# Nanobody mutations against the TIR-like domain of Flavobacterium ThsB

The surface covered by this nanobody is a mostly helical patch, with a little adjoining loop, where hydrophobic side chains lie among charged and polar ones. It belongs to the TIR-like domain-containing Thoeris protein ThsB from Flavobacterium.

Target sequence: MNIFVSYTTRNNEVTKNSLINFSNKINSFGKIFVDLIDNNSVDKQARIINELETTHLLILIKSQSTLNSDWVKFELDCAEKLNIPVIEFDITEIDALSQKEIEIKINTYCK

Starting nanobody: DVQLQASGGGSVQAGGSLRLSCVASQNIFDFVYMGWYRQVPGSQRERVALISDSFTNYAGSVEGRFTISRDNAKNSIYLQMNNLKPEDSAVYYCRALASRPYWGQGTQVTVSS

Predicted complex (target, then binder):
């Protein structure tokens, strides 16, 4: 299963360390793409678009700035039109929830 | 399947303008996005601009000079290219994402100094 993690780094609400920790908690579900961690491409925006086109699950990390990001809005619009399920986590959840609690939430949405 | 027909390429002197058009064979309302890509011989296709219902995006090298637009009634997108530079010379391709990506035929843009 290809998982795309959508987030914004505006106002430092989502950090690289939080993303690394979250990715480690969910890596058993399949291949995880996080732009800040996994994107070493020459054209980084082209990489994001290609990964999104092959995504099976989008995980949105919500913060106060999330809906102000044009890239997050684009990713959500793509997920809707491609019928990619979207699971939302609040930024406070990704640090606070155990691996088991995160897995339960994901398994509730994935069939 | 989706067919995309690109047109409007040509030769122009540096500083000039061109307007590209791409017509889709079906309603573009249902596409995830459409866009323009370009390719110089020996290189990979590079993104120039994208457009969807709520989003436009430009490559840094063209921002402020190129404008992507869309006309749903004509099933078309356009690329207005202003202040053209020799490095903008390429074959330009229209791309649409529906259930899969579709590519149009290329249209050549040549900018002379």
């Amino acid at each position: 299963m290809n998982i795309f993690v959508s987030y914004t780094t505006r106002n430092n609400e989502v950090t690289k360390n939080s993303l690394i920790n979250f990715s480690n908690k969910i890596n058993s579900f399949g291949k995880i793409f996080v732009d800040l961690i996994d994107n070493n491409s020459v054209d980084k925006q082209a990489r994001i678009i290609n990964e999104l086109e092959t995504t099976h699950l989008l995980i949105l990390i919500k913060s106060q700035s999330t809906l102000n990001s044009d890239w997050v809005k684009f990713e959500l619009d793509c997920a809707e039109k491609l019928n990619i399920p979207v699971i939302e986590f609040d930024i406070t959840e990704i640090d606070a929830l155990s691996q088991k609690e995160i897995e339960i939430k994901i398994n509730t949405y994935c069939k | 399947d989706v067919q995309l027909q690109a047109s409007g390429g040509g030769s122009v002197q540096a500083g000039g303008s061109l307007r590209l058009s791409c017509v889709a064979s079906q309603n573009i309302f249902d596409f995830v996005y459409m866009g323009w890509y370009r390719q110089v011989p020996g290189s990979q296709r590079e993104r120039v601009a994208l457009i969807s219902d709520s989003f436009t995006n430009y490559a840094g090298s063209v921002e402020g000079r190129f404008t992507i637009s869309r006309d749903n009634a004509k099933n078309s997108i356009y690329l207005q290219m202003n202040n053209l530079k020799p490095e903008d010379s390429a074959v330009y391709y229209c791309r649409a994402l529906a259930s899969r990506p579709y590519w149009g035929q290329g249209t050549q843009v040549t900018v002379s100094s």

All structures and changes in binding described here are computed, not measured in the lab. Residues are numbered sequentially along each chain, not by an antibody scheme. Each variant is built on the best design so far, called the reference, and compared with it.

## 1. F29->W, R95->P and L97->H

Predicted binding strength for the variant with F29->W in CDR1 plus R95->P and L97->H in CDR3 is lower than for the starting nanobody. Neither molecule is placed reliably on the target, so contacts cannot explain the difference. The starting design remains the reference.

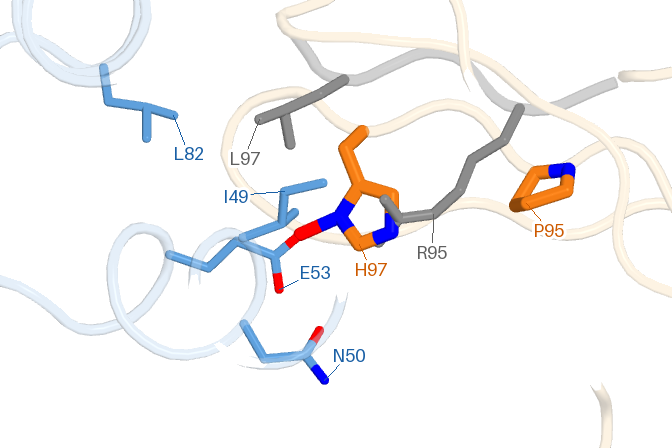
R95->P and L97->H near target I49, N50, E53 and L82, with old side chains in gray, new ones in orange and target residues in blue. Each close-up shows one of several predicted models, with close polar atoms joined by dashes; some don't hold up in repeat predictions, and the text doesn't count them.

## 2. Y33->F and F55->Q

For Y33->F in CDR1 with F55->Q in CDR2, the model expects binding to fall. One mutation removes a hydroxyl, and the other trades an aromatic ring for a polar amide. With the binding position still uncertain, neither can be singled out, and both are dropped.

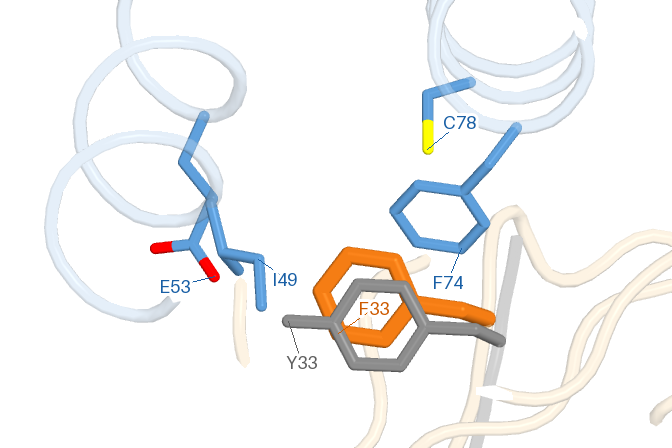
Y33->F with target I49, E53, F74 and C78.

## 3. Y33->H and L50->V

With Y33->H in CDR1 and L50->V in CDR2, predicted binding improves. The nanobody now settles into a defined position, with H33 against target F74 and V50 against target I49. Both new side chains are smaller, which may let the loops approach these hydrophobic residues, though their separate effects are unknown. This variant becomes the reference.

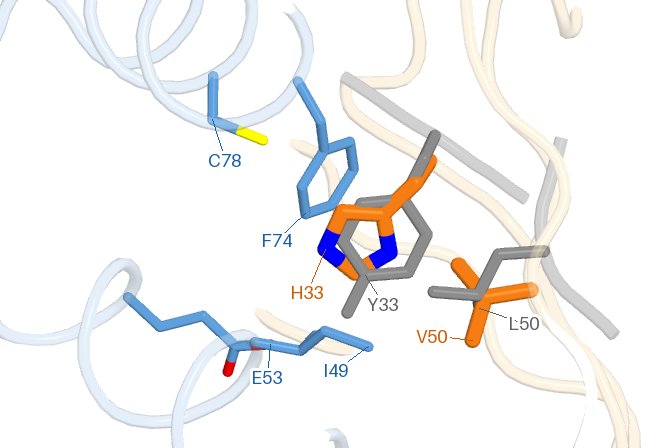
Y33->H and L50->V with target I49, E53, F74 and C78.

## 4. F31->Y and D53->F

When F31->Y in CDR1 and D53->F in CDR2 are modeled, the complex is strongly destabilized. In the reference, target K81 forms a backbone hydrogen bond with binder F31 and a salt bridge with binder D53. The variant has no dependable placement. Phenylalanine cannot pair with lysine's charge, a plausible cause, although the tyrosine may contribute. Neither mutation is kept.

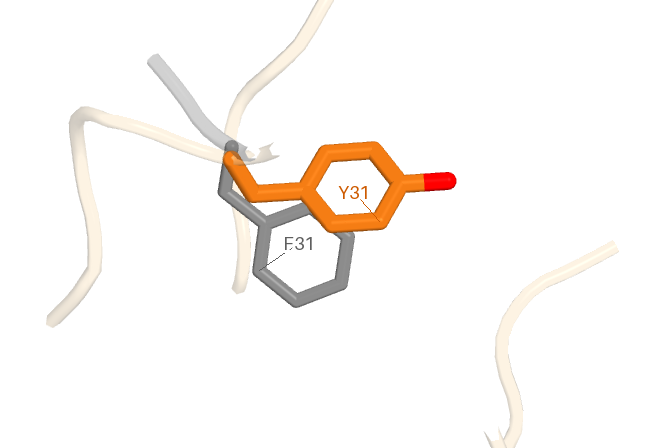
F31->Y, with the variant laid onto the earlier design's pose and no target residue close enough to draw.

## 5. F31->L, V50->L and L97->E

The variant carrying F31->L, V50->L and L97->E is predicted to engage the target far less strongly than the reference does. Its position becomes uncertain, leaving no support for the earlier contacts of F31 with target K81, V50 with target I49, and L97 with target E53 and L82. A glutamate at 97 could be repelled by target E53, but the other mutations may matter too. The reference stands.

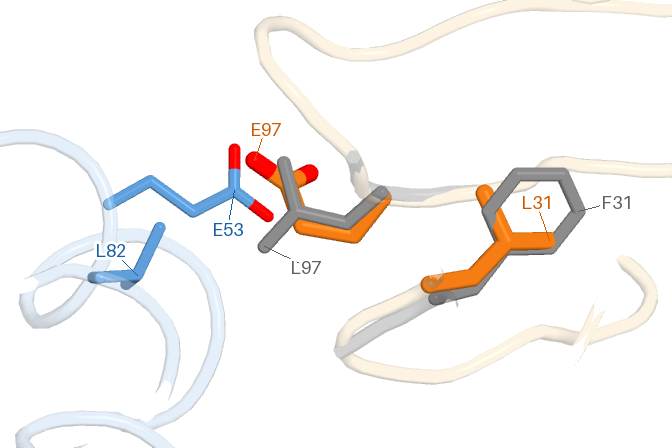
L97->E and F31->L with target E53 and L82, the variant laid onto the earlier design's pose.

## 6. V32->P, D53->N and S54->K

Predicted binding strength for V32->P, D53->N and S54->K together is far below that of the reference. Beforehand, binder V32 rests on target C78, K81 and L82, D53 pairs with target K81, and S54 hydrogen-bonds to target D77. Afterward, no clear binding mode emerges. Proline may distort CDR1, while CDR2 loses a negative charge and gains a positive one near the target's lysine. All are discarded.

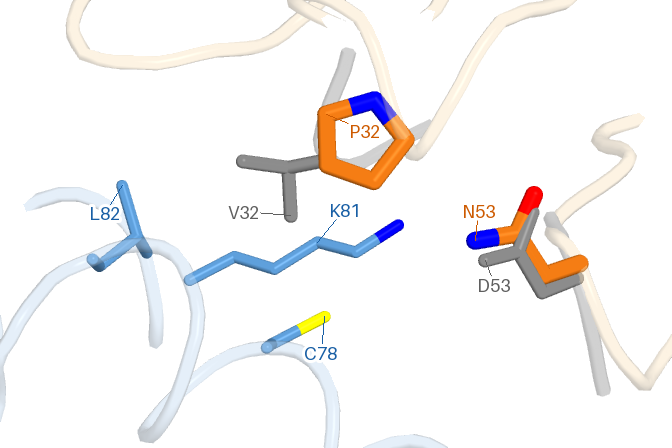
V32->P and D53->N with target C78, K81 and L82, the variant laid onto the earlier design's pose.

## 7. F29->S, N57->T and A98->L

For F29->S, N57->T and A98->L, spread across the three CDRs, the model expects binding to rise. Binder T57 keeps the asparagine's hydrogen bond to target Q45 but gives up its packing on target W71. Before and after, position 29 only grazes target K81, and position 98 only grazes target L82. These contacts do not explain the gain. All three mutations pass into the new reference.

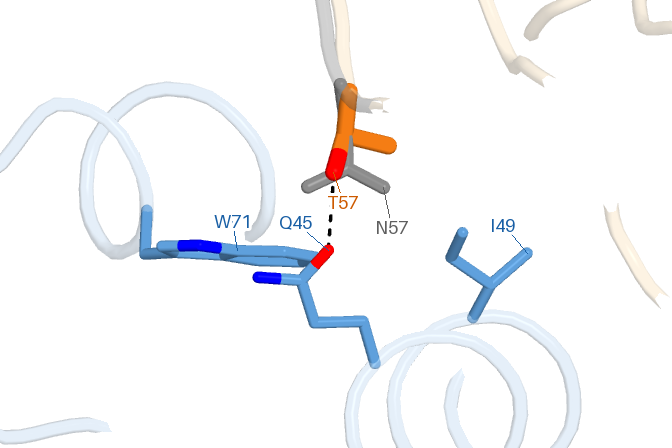
N57->T with target Q45, I49 and W71.

## 8. S54->A

With S54->A in CDR2, predicted binding weakens. In the current reference the serine makes only marginal contact with target D77, whereas the alanine packs against target F74. The added hydrophobic contact brings no net benefit, perhaps because a hydroxyl better suits the neighborhood of an aspartate or helps shape the loop. Serine stays.

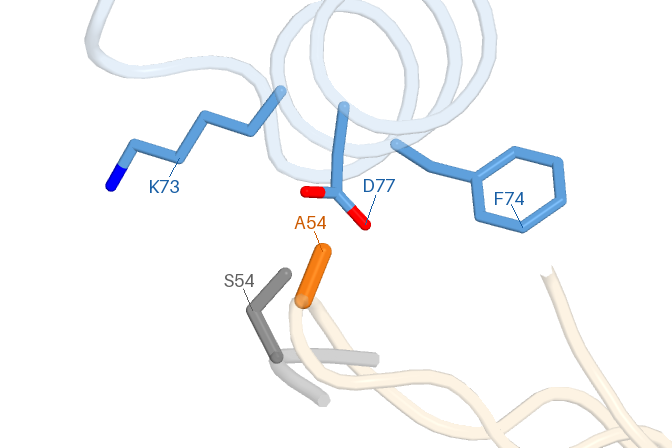
S54->A with target K73, F74 and D77.

## 9. L97->F

When L97->F in CDR3 is modeled, the complex is stabilized. Like leucine, phenylalanine lies against target E53 and L82, and its broad ring probably covers them more fully. CDR1 also adjusts: S29 gains a backbone hydrogen bond with target K81 and H33 gains packing on target I49, while V32 stops packing on K81. This variant becomes the reference.

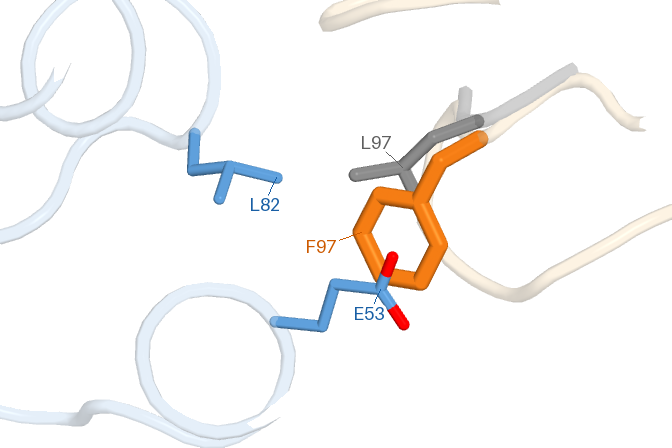
L97->F with target E53 and L82.

## 10. D30->Y and F97->K

The variant with D30->Y in CDR1 and F97->K in CDR3 is predicted to engage the target much less strongly than the reference does. The nanobody adopts a different pose. Position 30, previously without a steady partner, hydrogen-bonds to target K62, while K97 leaves target E53 and L82 for a salt bridge with target E80. These new bonds apparently cannot make up for the original arrangement, and neither mutation is kept.

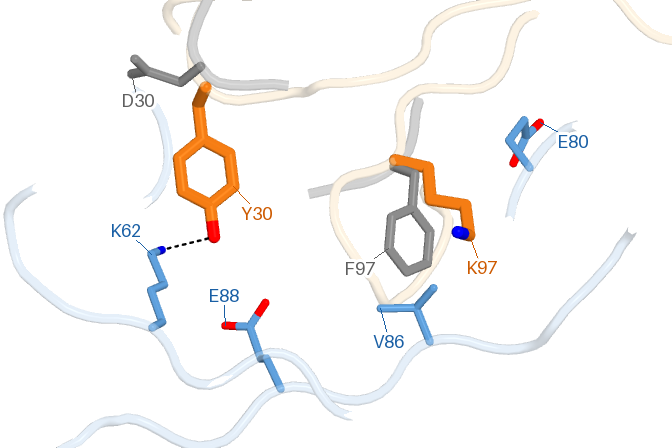
F97->K and D30->Y with target K62, E80, V86 and E88, the old binder laid onto the new pose.

## 11. S52->E and F55->I

Predicted binding strength for the CDR2 variant with S52->E and F55->I is far lower than for the reference. There, binder S52 sits against target F74, and F55 spreads over target D70, W71 and F74. The variant cannot be positioned with confidence. Glutamate may be too large and charged for this aromatic surface, and isoleucine lacks a flat ring to lay on it. Both are dropped.

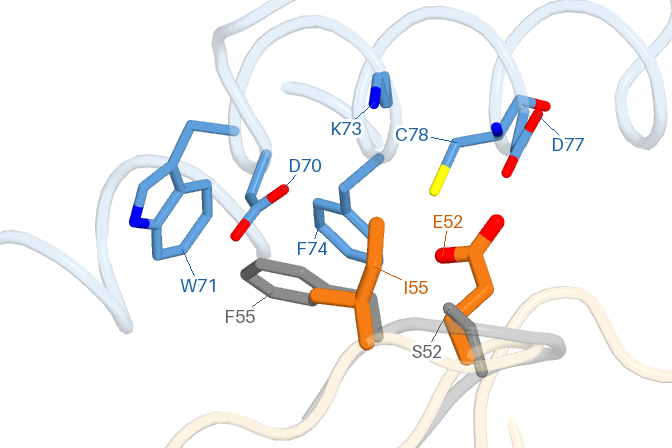
F55->I and S52->E with target D70, W71, K73, F74, D77 and C78, the variant laid onto the earlier design's pose.

## 12. H33->Y and F97->L

For H33->Y with F97->L, both returns to starting residues, the model expects binding to fall. Tyrosine preserves histidine's packing on target I49 and E53 and its hydrogen bond to E53, and also reaches target F74. L97 still meets target E53 and L82, but binder S29 and F31 lose their backbone hydrogen bonds with target K81. Leucine was already less favored in variant 9, so tyrosine's share is unclear. The reference is unchanged.

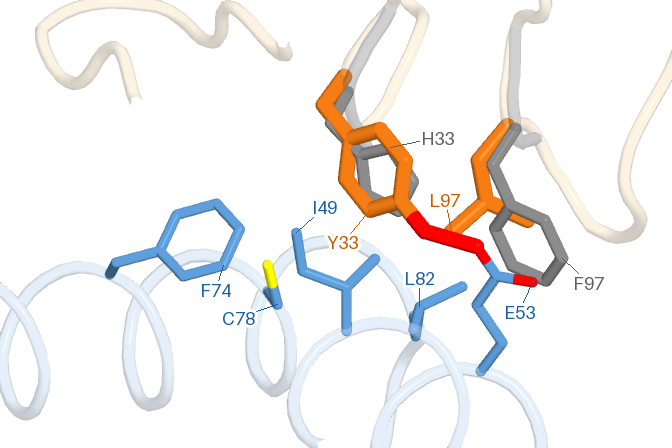
H33->Y and F97->L with target I49, E53, F74, C78 and L82.

## 13. Y58->F

With Y58->F in CDR2, predicted binding holds about steady. Either ring merely brushes target Q45, so the hydroxyl seems to contribute little. The reference keeps its tyrosine.

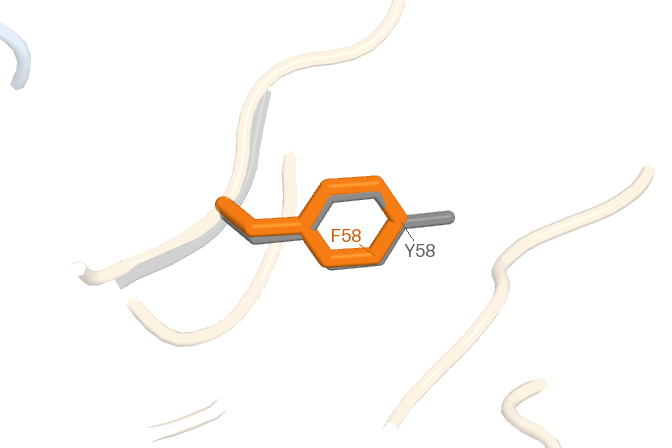
Y58->F, with no target residue close enough to draw.

## 14. H33->F, T57->D and F97->L

When H33->F, T57->D and F97->L are modeled together, the complex is greatly destabilized and no longer has a reliable pose. The mutations remove the histidine that hydrogen-bonds to target E53, put a charge at the contact with target Q45, and shrink the side chain covering target L82. Their costs may add up. None is carried forward.

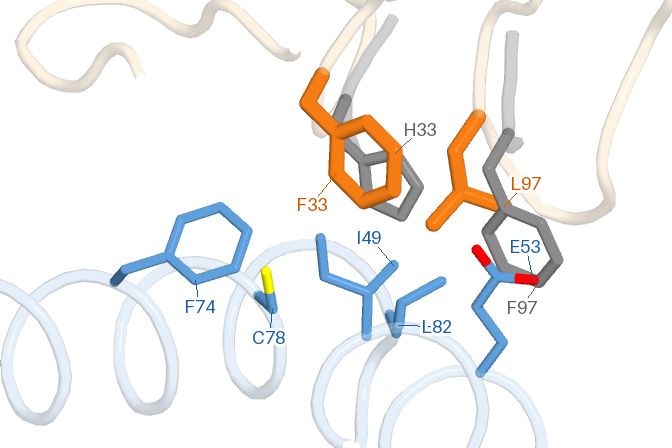
H33->F and F97->L with target I49, E53, F74, C78 and L82.

## 15. S29->N and S54->A

The variant with S29->N and S54->A is predicted to engage the target less strongly than the reference does. Binder positions 29 and 31 lose their backbone hydrogen bonds with target K81, which N29 hardly reaches. A54 again exchanges a faint contact with target D77 for packing on target F74, and binder D53 comes close to the like-charged D77. Since S54->A was unfavorable alone, asparagine need not be responsible. Both serines stay.

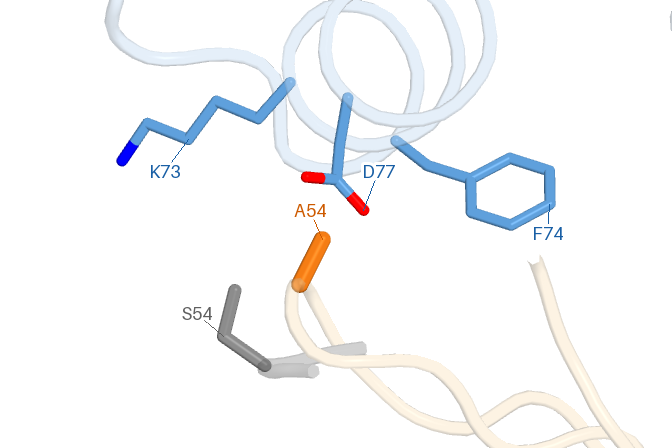
S54->A with target K73, F74 and D77.

## 16. T57->H

Predicted binding strength for the T57->H variant is far lower than for the reference. Histidine keeps the hydrogen bond to target Q45 and adds packing on target Q45 and W71, but binder H33 loses its packing on target I49. The ring may be too bulky here, shifting the nanobody at the expense of contacts elsewhere. Threonine is retained.

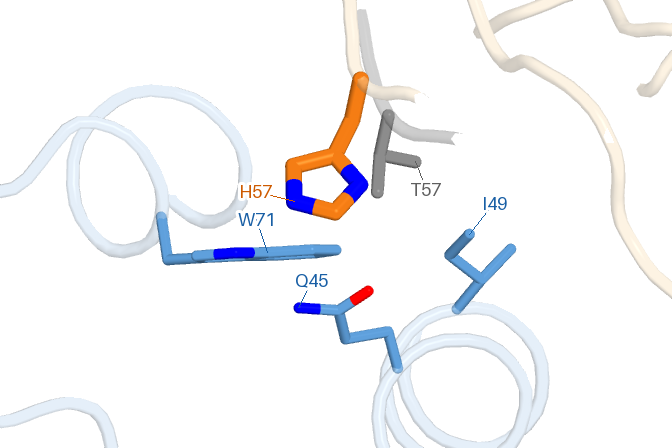
T57->H with target Q45, I49 and W71.

## 17. F55->I and F97->D

For F55->I with F97->D, the model expects binding to fall sharply. The reference rests F55 on target D70, W71 and F74, and F97 on target E53 and L82. Without these rings the placement is uncertain. Lost packing and an aspartate near the target's glutamate are both plausible causes, and both mutations are discarded.

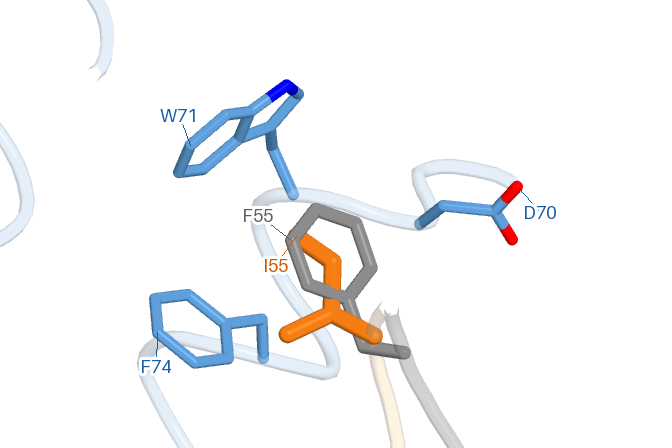
F55->I with target D70, W71 and F74, the variant laid onto the earlier design's pose.

## 18. H33->F

With H33->F alone, predicted binding weakens. Phenylalanine keeps the packing on target I49 and E53 and extends it to target F74 and C78, but cannot form histidine's hydrogen bond to E53. That polar interaction appears to be worth more than the extra hydrophobic contact. Histidine stays.

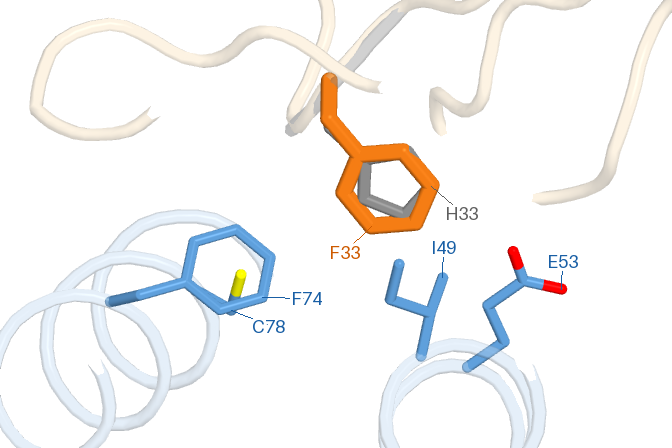
H33->F with target I49, E53, F74 and C78.

## What this target wants from a binder

The best design overall is variant 9, which carries F29->S, Y33->H, L50->V, N57->T, L97->F and A98->L. Its predicted binding is far better than that of the starting nanobody, and its modeled interface is moderately confident.

Final nanobody: DVQLQASGGGSVQAGGSLRLSCVASQNISDFVHMGWYRQVPGSQRERVAVISDSFTTYAGSVEGRFTISRDNAKNSIYLQMNNLKPEDSAVYYCRAFLSRPYWGQGTQVTVSS

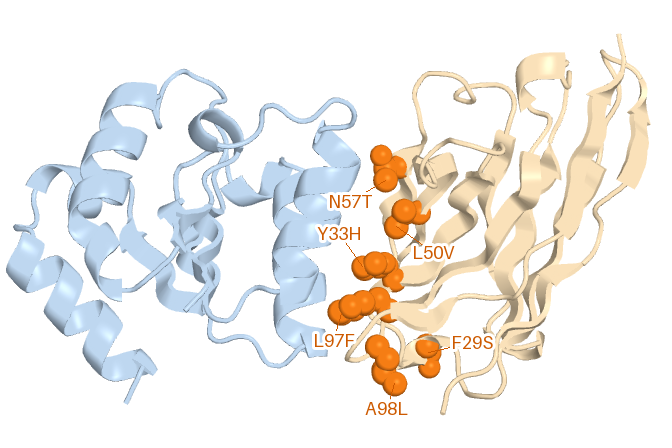
The whole final complex, with the target in pale blue, the binder in pale orange and side chains that differ from the start as orange spheres.

The predictions favor aromatic cover on the target's hydrophobic patches: binder F97 over target E53 and L82, and binder F55 over target D70, W71 and F74. The evidence is firmer at 97, since F55 was only changed alongside other residues. Small side chains fill in between, with V32 on target C78 and L82, V50 on target I49, and S52 on target F74.

The target's polar residues have matching partners in the model. Target E53 takes a hydrogen bond from binder H33 and a salt bridge from R95. Target K81 pairs with binder D53 and forms backbone hydrogen bonds with S29 and F31. Target Q45 hydrogen-bonds to binder T57 and to framework R47, which also forms a salt bridge with target D43 and packs on target A46.

Single mutations favor compact polar residues at binder positions 33, 54 and 57, where phenylalanine, alanine and histidine, respectively, add packing yet lower predicted binding. Position 58 tolerates losing its hydroxyl. With the caveat that these changes came only in combinations, the predictions also favor avoiding a charge at 97, keeping the negative charge at 53, and leaving the ring at 55 in place.